A histidine on a helix of the target, a bacterial DsrE family protein, stands out in this site. It lies between a loop of glycine, leucine and proline and a stretch rich in aspartate. The binder was an 87-residue miniprotein that faced this surface mainly with its second helix.

Target sequence: MSSKTALIITSDPSAPGEEAIGRAFNALAATLELDRAGDDVLVQFQGTGTRWPGVLNDPTHPLNGLFEAVRHTIKGASCGCAAQFGATETVQACGLPLLAENPVPGTTGLAGLKSLIDAGYTPVVY

Starting binder: GLKEAYEKVEKKFKKAYTTGDSDVYELARIYNRGKNLFEESGDEEDVEEALKKLEELIKKAKNPEILKELYKLVVEYYKKLIEEAKQ

Computed backbone of the complex, before any changes:
């Protein structure tokens, strides 16, 4: 029986130190593991994590190969978060959907947690 | 063969991801689920269900032309995948 997992990447690639890249690496590695096992897995970028697609899409980035290996699992990036953290254009350049399922007042909409839970996904935050 | 059909699908998806059409990502997820389920089960119904979902996606799509191109390649790949499993 396969699982249904949604990996929500929130760490900030612009933060100093290794914590953010370590979180992104482990999220993408877990995605690869679950996908290769035949499980239903998806990836979503949220918060400052909306800055990751532009960084990962660079073919010189050390995680680019892993990003490309799991690209087919990506649901998208939170629209209002991308706007807030200056990532809208880089998300769009990657071709990623801008998610606006949660119509929070004062935003262009955020990626929805309820939509993931309703679809049967277990959300895991990185 | 199967390898060639797979490579055609992957090459087309790589190009399609850059179009900015969110339906491309949904199509990719449906395609990959069908492939993974069939590889595990050997049940052609898993591929048939994936194709039905892809057809519904294309029917509702804002810009179906790229999705139709992808669909054609996915159908060819799934046919080869089934053929190889029977050998």

The structures were predicted, and every shift in binding was calculated from them rather than measured.

## Candidate 1: N32K

N32, on the binder's second helix, hydrogen-bonded to target D35 and H72 and rested against the histidine. With lysine there, the modelled interaction got weaker, and the starting design remained the running best. No reliable pose emerged, but lysine probably could not reproduce the hydrogen bonds of the short amide.

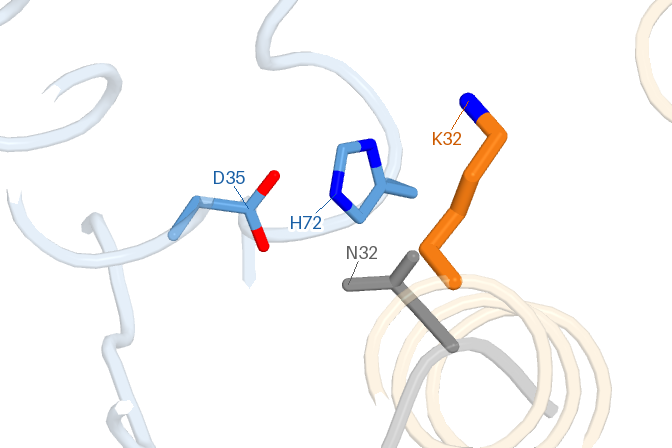
N32K beside target D35 and H72, with the old side chain in gray, the new one in orange and target residues in blue. Throughout, dashed lines are the polar contacts of just the one model drawn; the discussion ignores those that don't recur across predictions.

## Candidate 2: G20A

G20, in the loop before the binder's second helix, only grazed target G95. The calculation strongly favored alanine, and this candidate became the running best.

A20 packed against target G95 and L96. Elsewhere, binder Y25 gained a hydrogen bond to the target G95 backbone, binder R29 reached target L42, and binder R33 bonded to target S2. Binder N32 lost its hydrogen bonds to target D35 and H72, as did R33 to the target D39 backbone. The added methyl group plausibly filled a gap and steadied the loop, letting the helix settle differently.

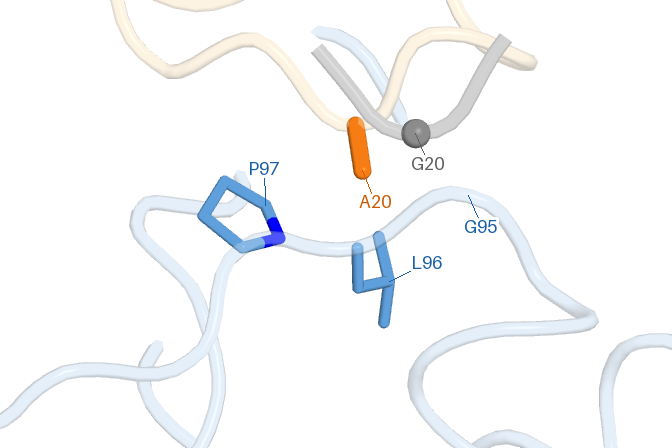
G20A with target G95, L96 and P97.

## Candidate 3: A28R

Binder A28, on the second helix, lay against target H72. Changing it to arginine made the modelled interaction much weaker. The complex could not be placed with confidence, and a likely cause was too little room for a long side chain opposite the histidine ring.

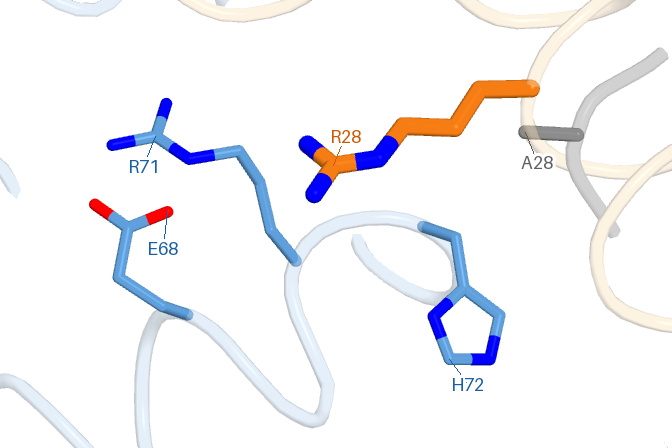
A28R near target E68, R71 and H72.

## Candidate 4: D21P

The binder's loop residue D21 made only slight contact with target P97. Proline in its place was heavily disfavored by the calculation and gave no dependable pose. So faint a contact does not explain the loss, though proline may have distorted the loop that carries A20.

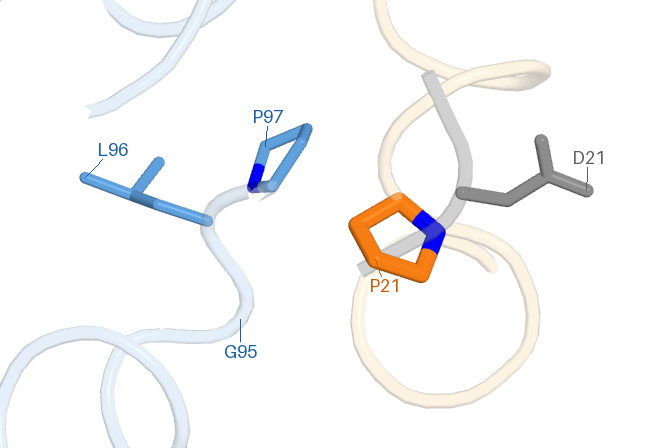
D21P laid onto the earlier design's pose, with target G95, L96 and P97.

## Candidate 5: Y17R

Y17 reached from the binder's first helix to lie against target R71. With arginine, the modelled interaction became far weaker. The new contacts were uncertain, but trading an aromatic ring for a positive charge beside R71 probably removed packing and added repulsion.

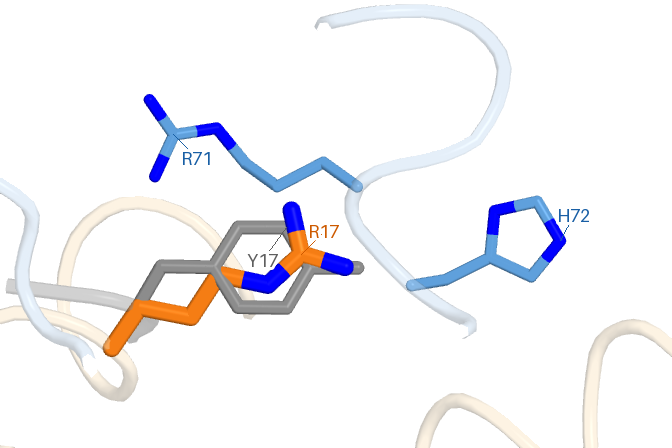
Y17R next to target R71 and H72.

## Candidate 6: D21T

Threonine replaced binder D21, the loop residue that brushed target P97. The calculation strongly disfavored this candidate, leaving its placement unresolved. Since both proline and threonine fared badly, aspartate may have served the binder's own shape, perhaps by capping the start of the second helix.

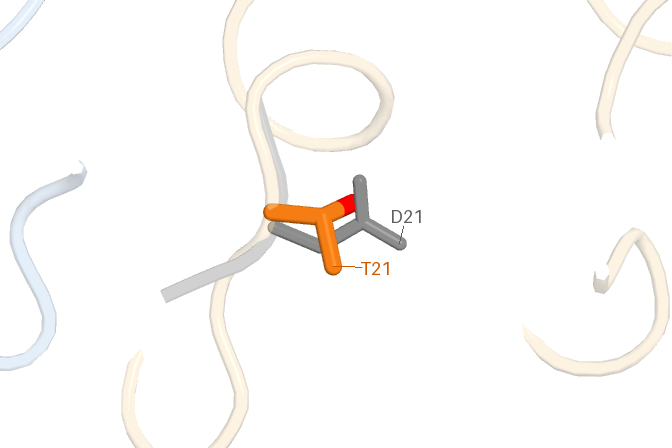
D21T laid onto the earlier design's pose, with no target residue close enough to draw.

## Candidate 7: N36Q

Binder N36, further along the second helix, hydrogen-bonded to the backbone of target D35. Glutamine weakened the modelled interaction greatly, and no trustworthy pose resulted. It carries the same amide on a chain one carbon longer, which suggests that this backbone bond depended on asparagine's reach.

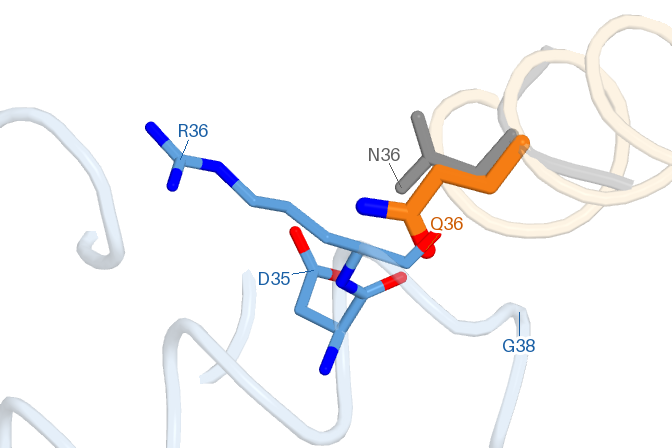
N36Q overlaid on the earlier design's pose, with target D35, R36 and G38.

## Candidate 8: Y25E

Y25, on the binder's second helix, packed against target R71, G95, L96 and P97, and hydrogen-bonded to R71 and the G95 backbone. The change to glutamate was sharply disfavored by the calculation. No clear arrangement was predicted. Glutamate could in principle pair with R71, but it presumably could not replace a ring covering so much surface.

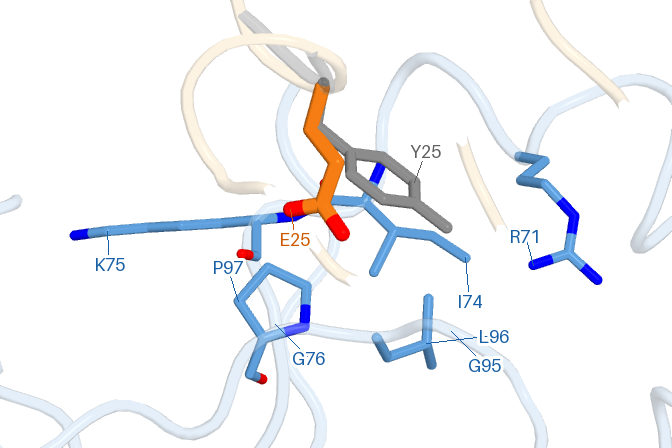
Y25E laid onto the earlier design's pose, among target residues including R71, I74, G95, L96 and P97.

## Candidate 9: N32K

Lysine was tried at binder position 32 again, now alongside A20. In this running best, N32 leaned on target H72 without its original hydrogen bonds. The modelled interaction got stronger, and the change was carried forward.

K32 also packed against H72. With no hydrogen bonds left to lose, lysine may have offered a longer nonpolar stem and a charge suited to nearby target D35, although no salt bridge was seen. The same change thus had opposite predicted effects before and after G20A.

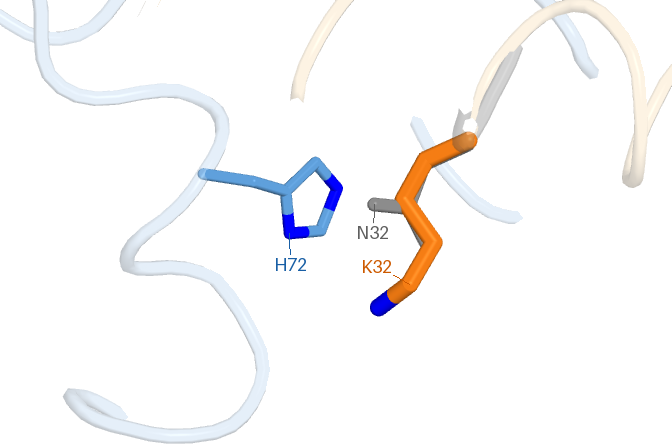
N32K beside target H72.

## Candidate 10: R33H

R33, on the binder's second helix, hydrogen-bonded to target S2 and the G38 backbone, and lay against G38 and D40. Histidine left the modelled interaction much weaker, with no settled pose. Being shorter and mostly uncharged, it probably could neither reach those partners nor complement the acidic D40.

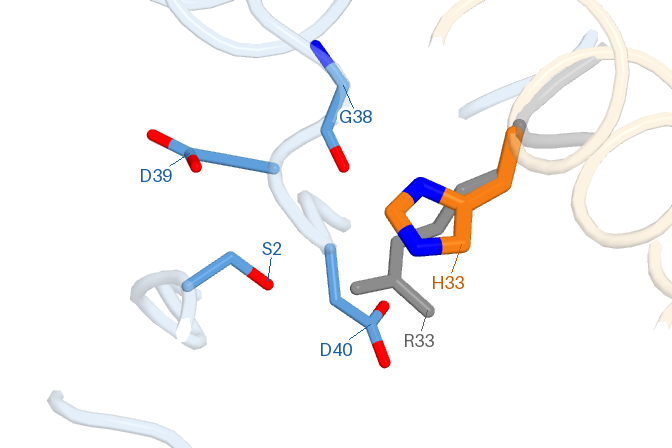
R33H overlaid on the earlier design's pose, with target S2, G38, D39 and D40.

## Candidate 11: S22Y

Binder S22 sat at the start of the second helix, against target P97. The calculation disfavored tyrosine by a wide margin. Its contacts could not be assigned reliably, but the large ring may have crowded a spot where the two proteins came close.

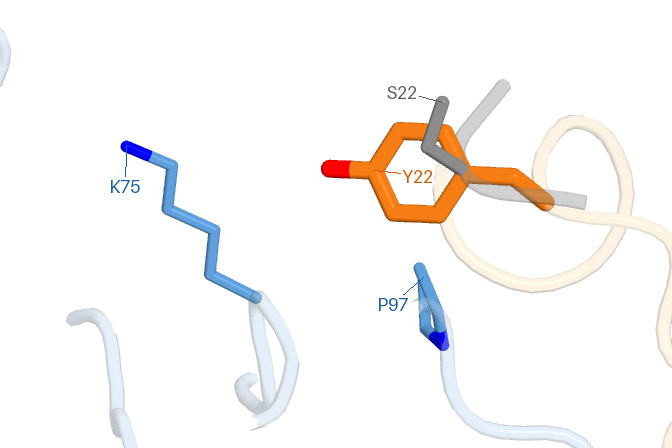
S22Y near target K75 and P97.

## Candidate 12: R33K

This change put lysine in place of binder R33, which touched target S2, G38 and D40. The modelled interaction was far weaker, and the pose was uncertain. Positive charge alone was apparently insufficient. Taken with the histidine result, this points to arginine's length and its flat guanidinium group, which can donate hydrogen bonds in several directions.

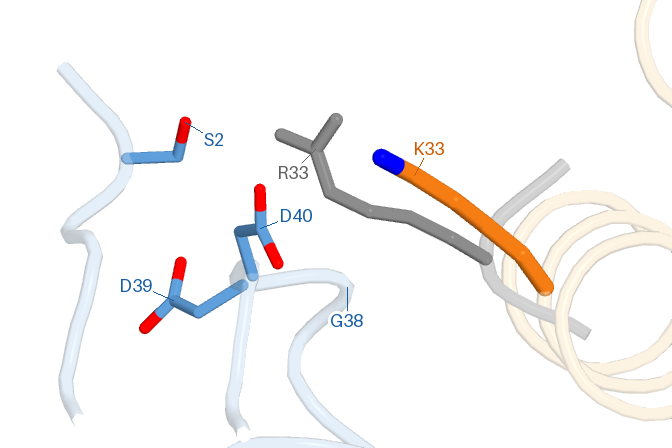
R33K with target S2, G38, D39 and D40.

## Candidate 13: Y25I

Isoleucine replaced binder Y25, which bridged target R71 and the loop from G95 to P97. It was strongly disfavored by the calculation and yielded no convincing complex. Neither a nonpolar nor an acidic substitute served, so the position probably needed tyrosine's broad ring, its hydroxyl, or both.

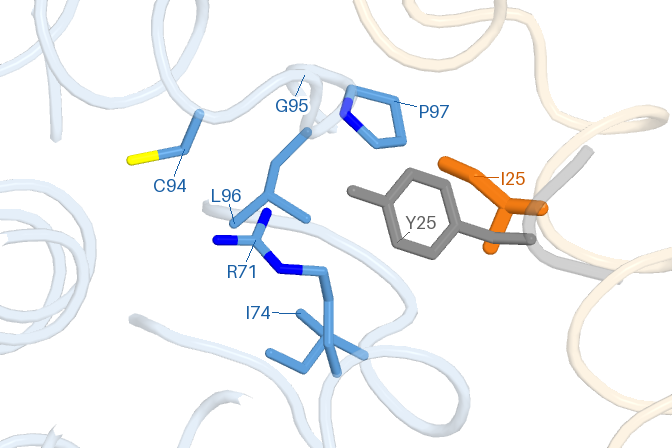
Y25I among target R71, I74, C94, G95, L96 and P97.

## Candidate 14: K32Q

Binder K32, resting on target H72, was changed to glutamine. A large weakening of the modelled interaction followed, with no secure pose. Losing the positive charge may have contributed, but asparagine was also neutral and had supported a defined complex, so the size of the drop was not fully explained.

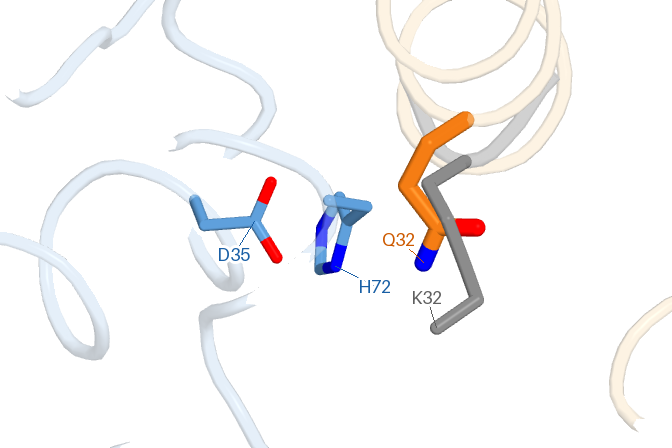
K32Q beside target D35 and H72.

## Candidate 15: E40R

E40, near the end of the binder's second helix, lightly touched target R36. The calculation favored arginine, making this candidate the running best. R40 packed against target A37. Its longer side chain probably extended the interface, and reversing the charge may have suited a stretch that includes target D35, D39 and D40.

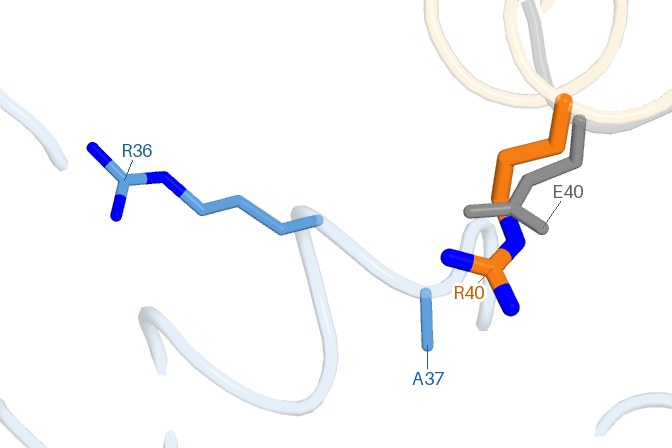
E40R with target R36 and A37.

## Candidate 16: S22P

Proline replaced binder S22, which lay against target P97. The modelled interaction was essentially unchanged, so serine stayed. P22 kept the contact with P97. Proline is compact and often fits the first turn of a helix, which may be why it was tolerated where tyrosine was not.

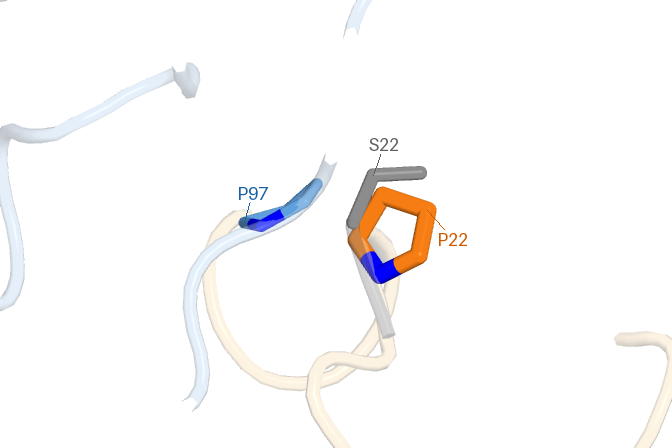
S22P beside target P97.

## Candidate 17: A28Y

Binder A28, facing target H72, was changed to tyrosine. The modelled interaction got much weaker, and the binder had no well-defined position. As with arginine, the likeliest reason was bulk, since alanine's methyl group seems to have occupied the available space.

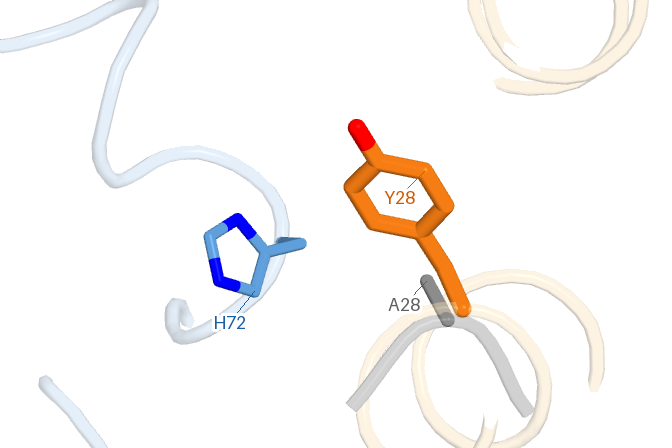
A28Y next to target H72.

## Candidate 18: Y17Q

Glutamine took the place of binder Y17, whose ring lay against target R71. The calculation heavily disfavored the change. Q17 only skimmed target R71, H72 and G95. Binder Y25 also lost its hydrogen bond and packing with R71, and binder R29 lost contact with target L42. This suggests that Y17 helped hold R71 where Y25 could engage it, a role that arginine presumably could not fill either.

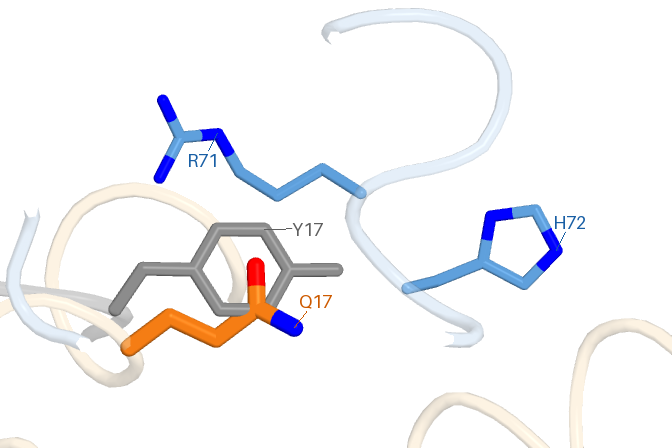
Y17Q with target R71 and H72.

## The overall best and the target's preferences

The best design was candidate 15, which combined G20A, N32K and E40R. Its modelled interaction was far stronger than that of the start, and its interface was predicted with confidence.

Final binder: GLKEAYEKVEKKFKKAYTTADSDVYELARIYKRGKNLFERSGDEEDVEEALKKLEELIKKAKNPEILKELYKLVVEYYKKLIEEAKQ

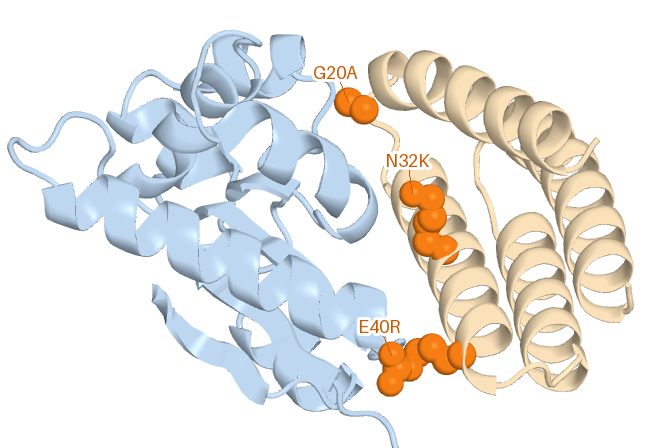
The final complex, with the target in pale blue, the binder in pale orange and side chains that differ from the start as orange spheres.

The predictions favor a binder that meets target R71 with tyrosines at positions 17 and 25, the latter also covering the target loop from G95 to P97. Close approaches suit small binder residues: alanine at 20 against that loop, serine or proline at 22 against target P97, and alanine at 28 against target H72. Binder R29 touched target L42, H72 and T73 and bonded to the I74 backbone, while binder L37 lay against target G38, but neither was varied.

Toward the target's acidic stretch, the calculation favors arginine at binder positions 33 and 40 and asparagine at 36. It prefers lysine at 32, but did so only with A20 present. It argues against bulky residues at 22 or 28, removing either tyrosine ring, and replacing binder D21 despite its slight contact. Even the conservative changes R33K and N36Q were strongly disfavored, so side chains that hydrogen-bond to this target's backbone are best kept at their existing length and shape.